Client: My target is a transcription repressor from a monocot (Liliopsida), possibly just one domain of it: MEEAKPETGIEESITMSISSEDPYQDFRASMEEMVVAHELREWHSLQELLHCYLRLNERKNHKVIMLAFVDLLMQLMEMEKEV

My starting antibody Fv is: VH: QVQLVQSGAEVKKPGSSVKVSCKASGGILSLAPVGWVRQAPGQGLEWVGSVDPSNGKTNYARKFQGRVTITADKSSNIAYMELTSLRFEDTAVYYCARYLSLGDFGSGDHPSAVTFVWGQGTTVTVSS VL: QSALTQPPSASGSPGQSVTISCTGTYNDIGYEYYDSWYQQHAGKVPKLMIFEDERRPSGVPDRFSGSKSGNTASLTVSGLQAEDEADYYCSSYDSSENYLVFGGGTKLTVL

Folding the sequences together gives this model.
């Protein structure tokens, strides 16, 4: 799913703009949209999502990307408990 | 509420072995990496090792190298930690936990790792 | 042997702030790694409170904050409440060994 090259429309969805005021919130919201839009429900798909964010964003943002991803995983696990 | 369910308490003699299981509830993280942490009575947390169920890759703390084997069965979503040549000081609660490392995603410049969801723990008592 | 040193105990009265330190072994390797903090109530499993020195996962109250200077990480609990009474562990990734290391733990008492 996330195997597209940097020049695709996916790139616009998951890259941080140079003017971001709250990178954590931007990545967190973007990841939620990708999970919903692409119905990501398996670990392999979530791993690929993280790889895409790390590949398409500058290294200075990798820490905040990882934090957003961990929070996303914890939220998804909490939602599964309610089922 | 527990996402990881561990096998029950074990009482073992010195020199024997123990194999603790950790079953992930089905769902989104069933194949995510698993780490093992132990806690002796009244003591702190101590890393034992980890396994990535997707490829079977393991990493063991030096203290346990040669005595521990950590495995994962992808089809059942169960990870295992086996500790051999048990000693009295191996008496502890053994936890499995979800483990994520930035190094696993090619971010070697910022090595970081975290355990973020923990099993209920398995008490292993080594007694003669 | 633990590369992370924590005070064995800390205490404060309700509403006050308490800071718990976590100091790495002095080698150059230690201070480039990021610390996490875990809370463990008596008889319960640990819970992640701080990741990457200063970030809180969703659901962790903002009165918990983390910082790091050199090889010393700090967890500060402001507006101390009775429910904060627990053991607190720092953790760091040791890239030379490729696994997590935990501090010895700090028992926080609310007076």
């Amino acid at each position: 799913m996330e195997e597209a090259k940097p020049e695709t429309g996916i790139e616009e969805s998951i890259t941080m703009s140079i003017s971001s005021e709250d990178p954590y919130q931007d990545f967190r919201a973007s990841m939620e949209e990708m999970v919903v839009a692409h119905e990501l429900r398996e670990w392999h798909s979530l791993q690929e999502l993280l790889h895409c964010y790390l590949r398409l964003n500058e290294r200075k943002n990798h820490k905040v990307i990882m934090l957003a991803f961990v929070d996303l995983l914890m939220q998804l696990m909490e939602m599964e408990k309610e089922v | 509420q527990v996402q990881l369910v561990q096998s029950g308490a074990e009482v073992k003699k010195p020199g024997s072995s123990v194999k603790v299981s950790c079953k992930a509830s089905g769902g989104i993280l069933s194949l995510a990496p698993v780490g093992w942490v132990r806690q002796a009575p009244g003591q702190g947390l101590e890393w034992v090792g980890s396994v990535d169920p997707s490829n079977g890759k393991t990493n063991y703390a030096r203290k346990f190298q040669g005595r521990v084997t950590i495995t994962a069965d992808k089809s059942s979503n169960i990870a295992y930690m086996e500790l051999t040549s048990l000693r009295f000081e191996d008496t502890a609660v053994y936890y499995c936990a979800r483990y994520l490392s930035l190094g696993d995603f090619g971010s070697g410049d910022h090595p970081s790792a975290v355990t973020f969801v923990w099993g209920q723990g398995t008490t292993v008592t080594v007694s003669s | 042997q633990s590369a992370l040193t924590q005070p064995p105990s800390a205490s404060g009265s309700p509403g006050q702030s308490v800071t718990i330190s976590c100091t790495g072994t002095y080698n150059d390797i230690g201070y480039e790694y990021y610390d996490s903090w875990y809370q463990q109530h008596a008889g319960k499993v640990p819970k992640l409170m701080i990741f990457e020195d200063e970030r809180r996962p969703s659901g962790v109250p903002d009165r918990f904050s983390g910082s790091k200077s050199g090889n010393t990480a700090s967890l500060t609990v402001s507006g101390l409440q009775a429910e904060d009474e627990a053991d607190y562990y720092c953790s760091s990734y040791d890239s030379s060994e490729n696994y997590l290391v935990f501090g010895g733990g700090t028992k926080l008492t609310v007076l």

Where does it sit?

Consultant: On a largely helical surface, where the target's Trp43, Met66, Leu67, Phe69, Leu73 and Met77 form a hydrophobic patch bordered by charged residues. HC and LC mark the antibody's heavy and light chains, each numbered sequentially. All structures and effects of replacements here are inferred from computation, with nothing measured.

Client: How would you categorise HC Leu31→Gly?

Consultant: Affinity-neutral, by prediction. HC Leu31 rests against the target's Trp43, which glycine only grazes, so that contact seems dispensable. The parent sequence stays.

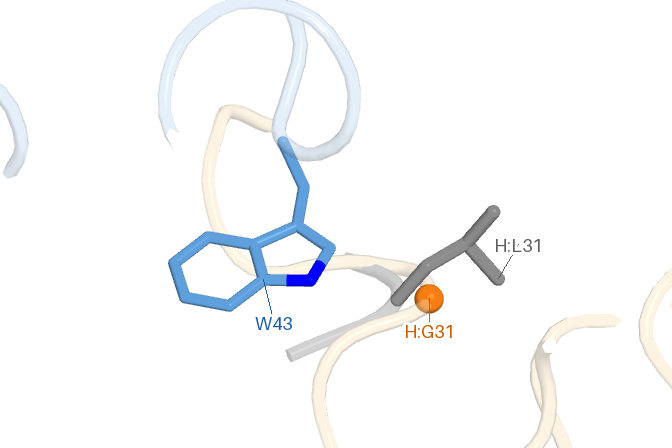
HC Leu31→Gly beside target Trp43, with the old side chain gray, the new orange and target residues blue. Only one of the repeated predictions is pictured each time, with dashes for its possible hydrogen bonds; the description keeps to bonds found in a majority of the models.

Client: Does HC Leu29→Trp + LC Phe51→Arg enhance affinity over the parent sequence?

Consultant: No, predicted affinity is comparable, so neither is kept. Tryptophan retains leucine's contacts with target Trp43, Leu73 and Met77. Arginine gives up target Met66 and Leu67, keeps Val70 and forms a salt bridge with Asp71, perhaps an even trade.

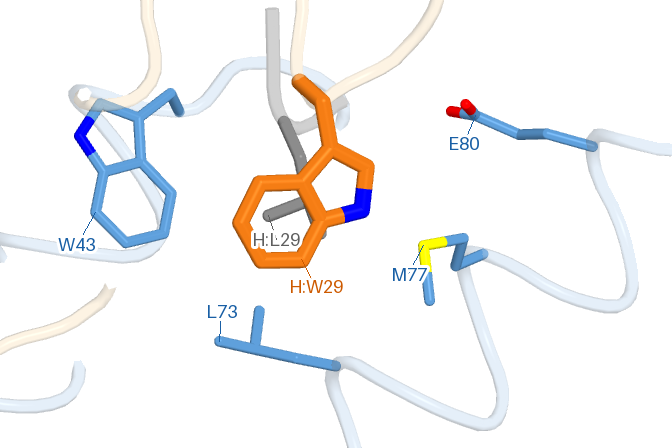
HC Leu29→Trp with target Trp43, Leu73 and Met77.

Client: Tell me what HC Ile28→Pro + HC Leu100→Asp + HC Leu102→Phe does to affinity.

Consultant: Lowers it sharply, in the model. In the parent sequence, HC Ile28 lies against target Leu46 and Leu76 and hydrogen-bonds through its backbone, while the two leucines share target Met66. The variant has no reliable placement, and alone it cannot single out a cause.

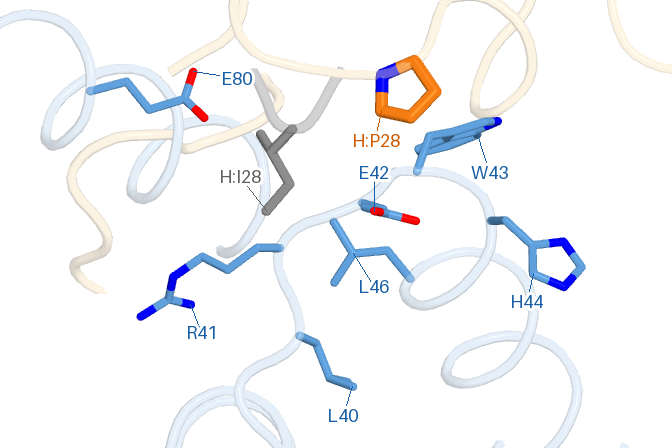
HC Ile28→Pro laid onto the earlier pose, near target Trp43, Leu46 and Glu80.

Client: Which category fits HC Gly27→Ile + LC Ser58→Asp?

Consultant: Predicted affinity-reducing, with the pose left uncertain. HC Gly27 only skims target Arg41 and Glu80, while LC Ser58 makes a backbone hydrogen bond to target Asp71. Aspartate might repel Asp71, or isoleucine might strain the loop.

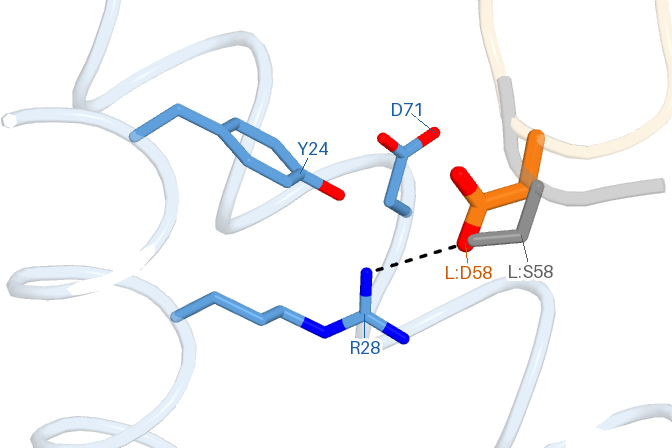
LC Ser58→Asp with target Tyr24, Arg28 and Asp71.

Client: Is affinity enhanced by HC Ile28→Val + LC Ser58→His?

Consultant: No, it is computed to be comparable. Valine preserves isoleucine's backbone hydrogen bonds and most of its packing, while histidine loses the bond to target Asp71. Neither is carried forward.

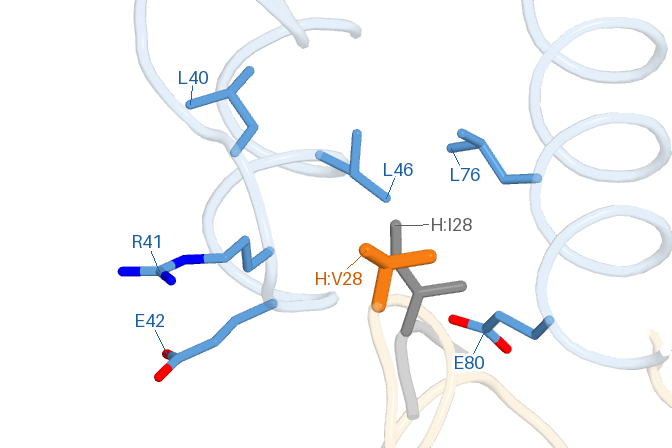
HC Ile28→Val among target Arg41, Leu46, Leu76 and Glu80.

Client: What does HC Leu100→Asp do by itself?

Consultant: Lowers predicted affinity greatly, leaving no dependable pose. This leucine nestles against target Trp43, Met66 and Phe69, where burying a carboxylate is probably costly. It could account for the earlier triple variant's drop.

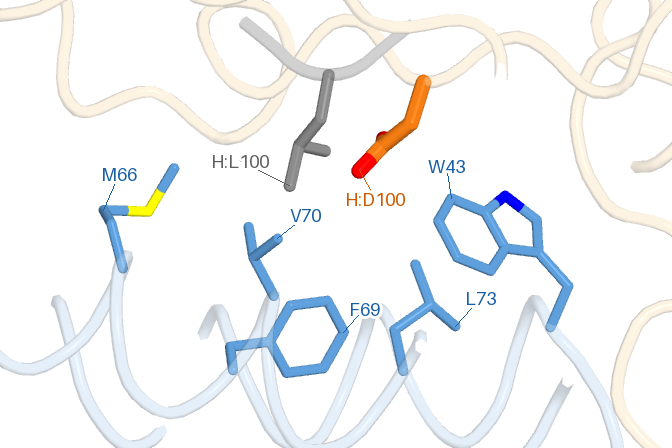
HC Leu100→Asp facing target Trp43, Met66 and Phe69.

Client: How do you classify HC Leu29→Phe?

Consultant: Affinity-reducing, the prediction says. Leucine touches target Trp43, Leu73 and Met77; phenylalanine yields no trustworthy pose. Bulk alone is a poor explanation, since tryptophan fits here in the paired variant, and the contacts leave the difference unexplained.

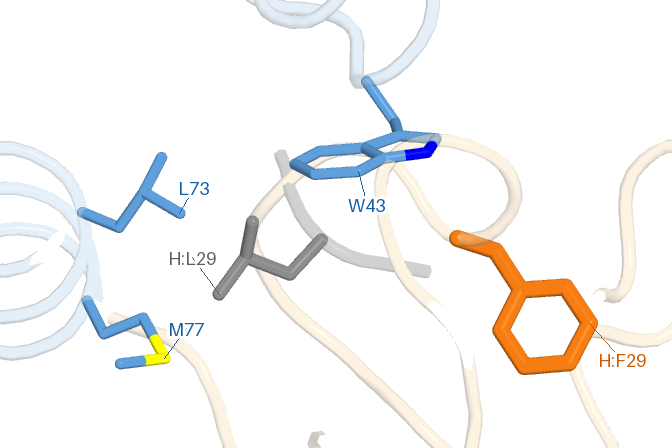
HC Leu29→Phe laid onto the earlier pose, beside target Trp43, Leu73 and Met77.

Client: Does HC Ala32→Lys + HC Leu100→Phe + HC Asp104→Leu improve on the parent sequence?

Consultant: No, modelled affinity is greatly diminished and the placement is unclear. HC Ala32 and HC Leu100 both adjoin target Trp43, whereas HC Asp104 has no steady partner. Larger side chains may crowd that tryptophan, though no replacement is isolated.

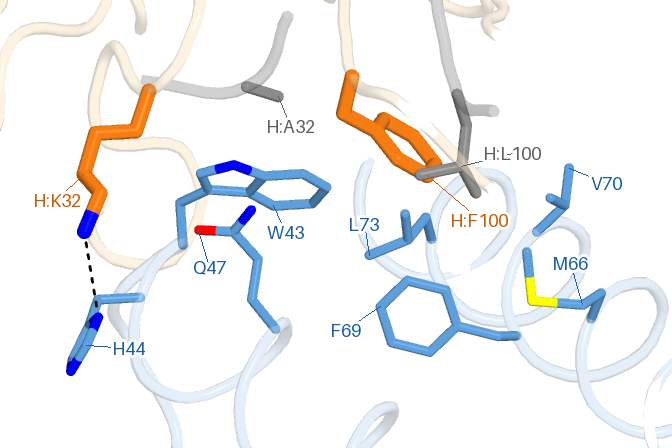
HC Leu100→Phe + HC Ala32→Lys around target Trp43, Met66 and Phe69.

Client: Tell me the effect of HC Leu29→Gly + HC Phe105→Gln + HC His110→Phe.

Consultant: It lowers expected affinity, and no convincing pose emerges. Glycine removes a side chain from the hydrophobic patch, and glutamine replaces a ring lying along target Leu50, His51 and Leu54. HC His110 has no lasting contact to lose. Any of the three could contribute.

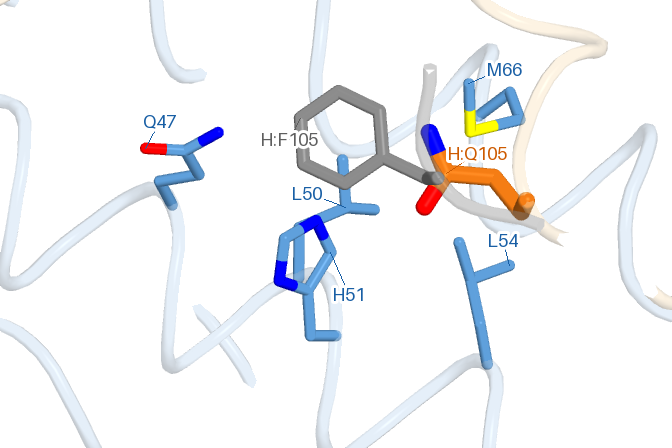
HC Phe105→Gln near target Gln47, Leu50, His51 and Leu54.

Client: Categorise HC Ile28→Pro + HC Phe105→Asn + LC Glu52→Asp.

Consultant: Predicted affinity-neutral, so the parent sequence stands. Proline loses isoleucine's hydrogen bonds and nearly all its packing, asparagine loses the ring's contacts, and aspartate loses the bond to target Lys63. But the pose shifts, and HC Ser30 takes over a backbone hydrogen bond with target Trp43, which may compensate.

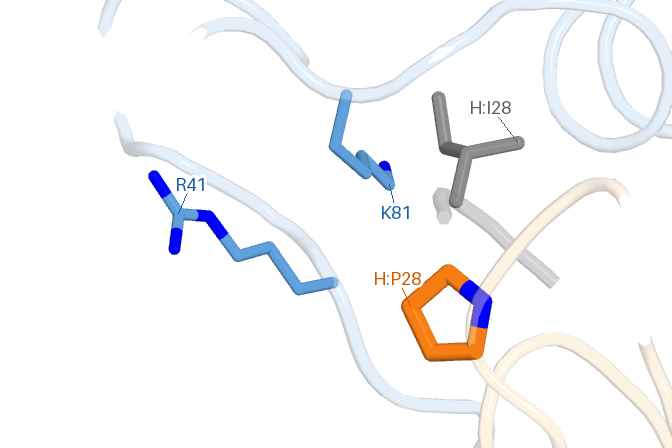
HC Ile28→Pro near target Arg41 and Lys81, with the old binder laid onto the new pose.

Client: Does HC Leu31→Phe + HC Pro33→Val + HC Phe105→Trp show enhanced affinity?

Consultant: No, it is predicted to be much diminished, without a settled pose. HC Leu31 and HC Pro33 flank target Trp43, and HC Phe105 reaches target Leu54. Added bulk or the loss of proline's rigidity could be responsible.

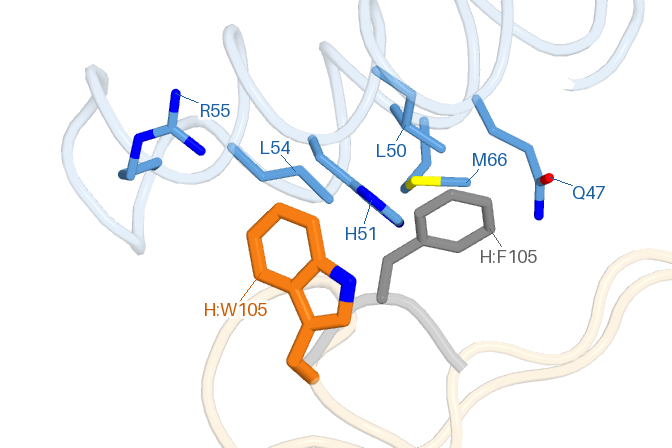
HC Phe105→Trp beside target Leu50, His51 and Leu54.

Client: What does HC Lys57→Thr + HC Ser107→Asp + LC Arg55→Leu do to affinity?

Consultant: Raises it substantially, by prediction, making this the parent sequence. LC Leu55 keeps arginine's contact with target Leu67 and adds Lys63, which also gains a salt bridge from LC Glu54. HC Asp107 just reaches target Arg59, where serine grazed His62; HC position 57 stays out of steady contact. Less positive charge plausibly suits this basic edge, but the credit cannot be divided.

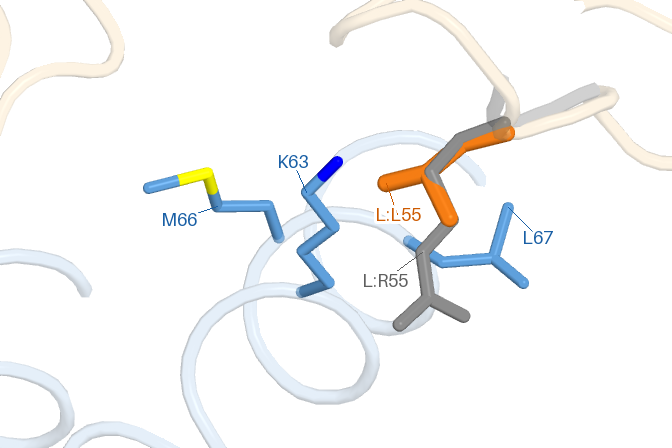
LC Arg55→Leu with target Lys63, Met66 and Leu67, the old binder laid onto the new pose.

Client: Which category for HC Gly26→Asp + LC Asp53→Ser?

Consultant: Affinity-neutral in the model, and not retained. The original residues merely brush target Glu80 and Lys63 respectively, and their replacements make no steady contact, so little seems at stake.

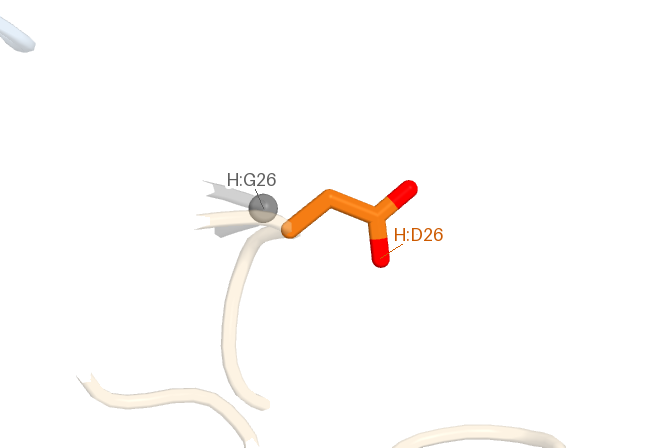
HC Gly26→Asp, with no target residue close enough to draw.

Client: Does HC Ser101→Leu + LC Glu54→Asp enhance affinity?

Consultant: Yes, predicted affinity is enhanced, and both join the parent sequence. Aspartate keeps the salt bridge to target Lys63 with less packing, and leucine, like serine, hardly reaches target Gln47. LC Ser58 adds contact with target Asp71, but these small changes don't clearly explain the gain.

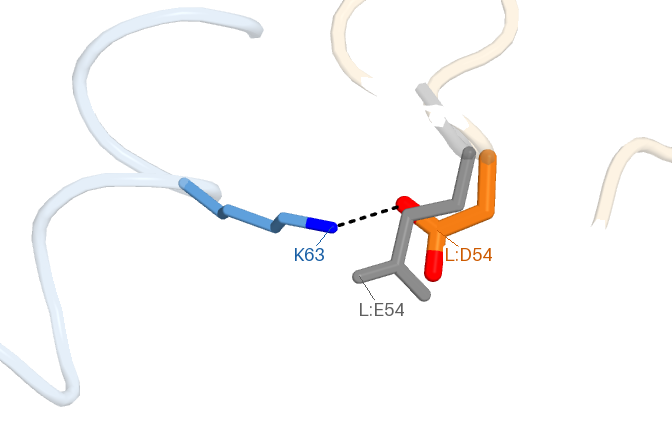
LC Glu54→Asp beside target Lys63.

Client: Tell me what HC Ser30→Arg does.

Consultant: Raises computed affinity, so it is kept. Serine has no steady partner, while arginine lightly touches target Glu42, suggesting a loose electrostatic attraction. Target Met77 also gains contact with HC Ile28 and loses it with HC Val117.

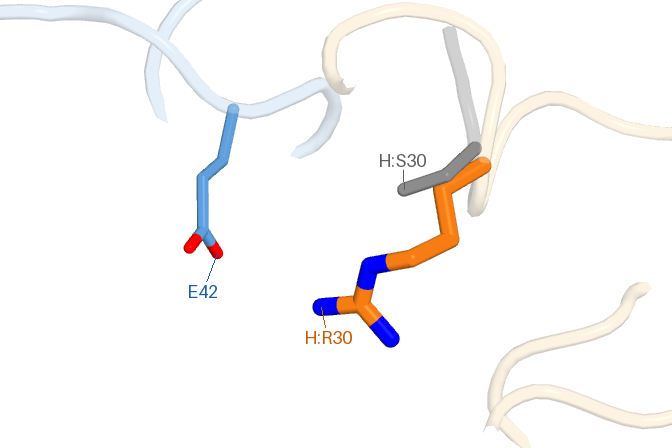
HC Ser30→Arg near target Glu42.

Client: Which design is best overall?

Consultant: The one carrying HC Ser30→Arg + HC Lys57→Thr + HC Ser101→Leu + HC Ser107→Asp + LC Glu54→Asp + LC Arg55→Leu. It is predicted to bind far better than the start, with a confidently modelled interface: VH: QVQLVQSGAEVKKPGSSVKVSCKASGGILRLAPVGWVRQAPGQGLEWVGSVDPSNGTTNYARKFQGRVTITADKSSNIAYMELTSLRFEDTAVYYCARYLLLGDFGDGDHPSAVTFVWGQGTTVTVSS VL: QSALTQPPSASGSPGQSVTISCTGTYNDIGYEYYDSWYQQHAGKVPKLMIFEDDLRPSGVPDRFSGSKSGNTASLTVSGLQAEDEADYYCSSYDSSENYLVFGGGTKLTVL

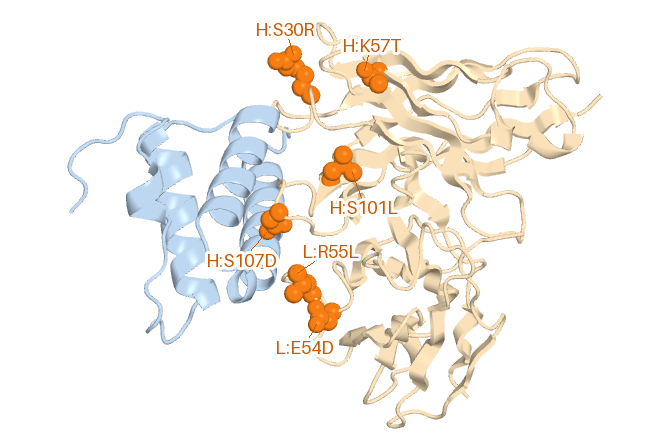
The final complex, target pale blue and binder pale orange, with side chains differing from the start as orange spheres.

Client: What does this target want from a binder?

Consultant: The predictions favor a hydrophobic centre with complementary charges around it. HC Leu100, Leu102 and Phe116 and LC Phe51 and Leu55 cover the patch running from target Trp43 to Met66, Leu67 and Leu73, while HC Ile28 and Leu29 meet target Met77. At the rim, they favor acidic HC Asp107 and Asp109 against target Arg59, LC Asp54 against target Lys63, and basic HC Arg30 near target Glu42.

They most clearly disfavor aspartate at HC 100, and also phenylalanine at HC 29. Extra bulk around target Trp43 and an acid facing target Asp71 look risky too, though that evidence comes only from combined replacements.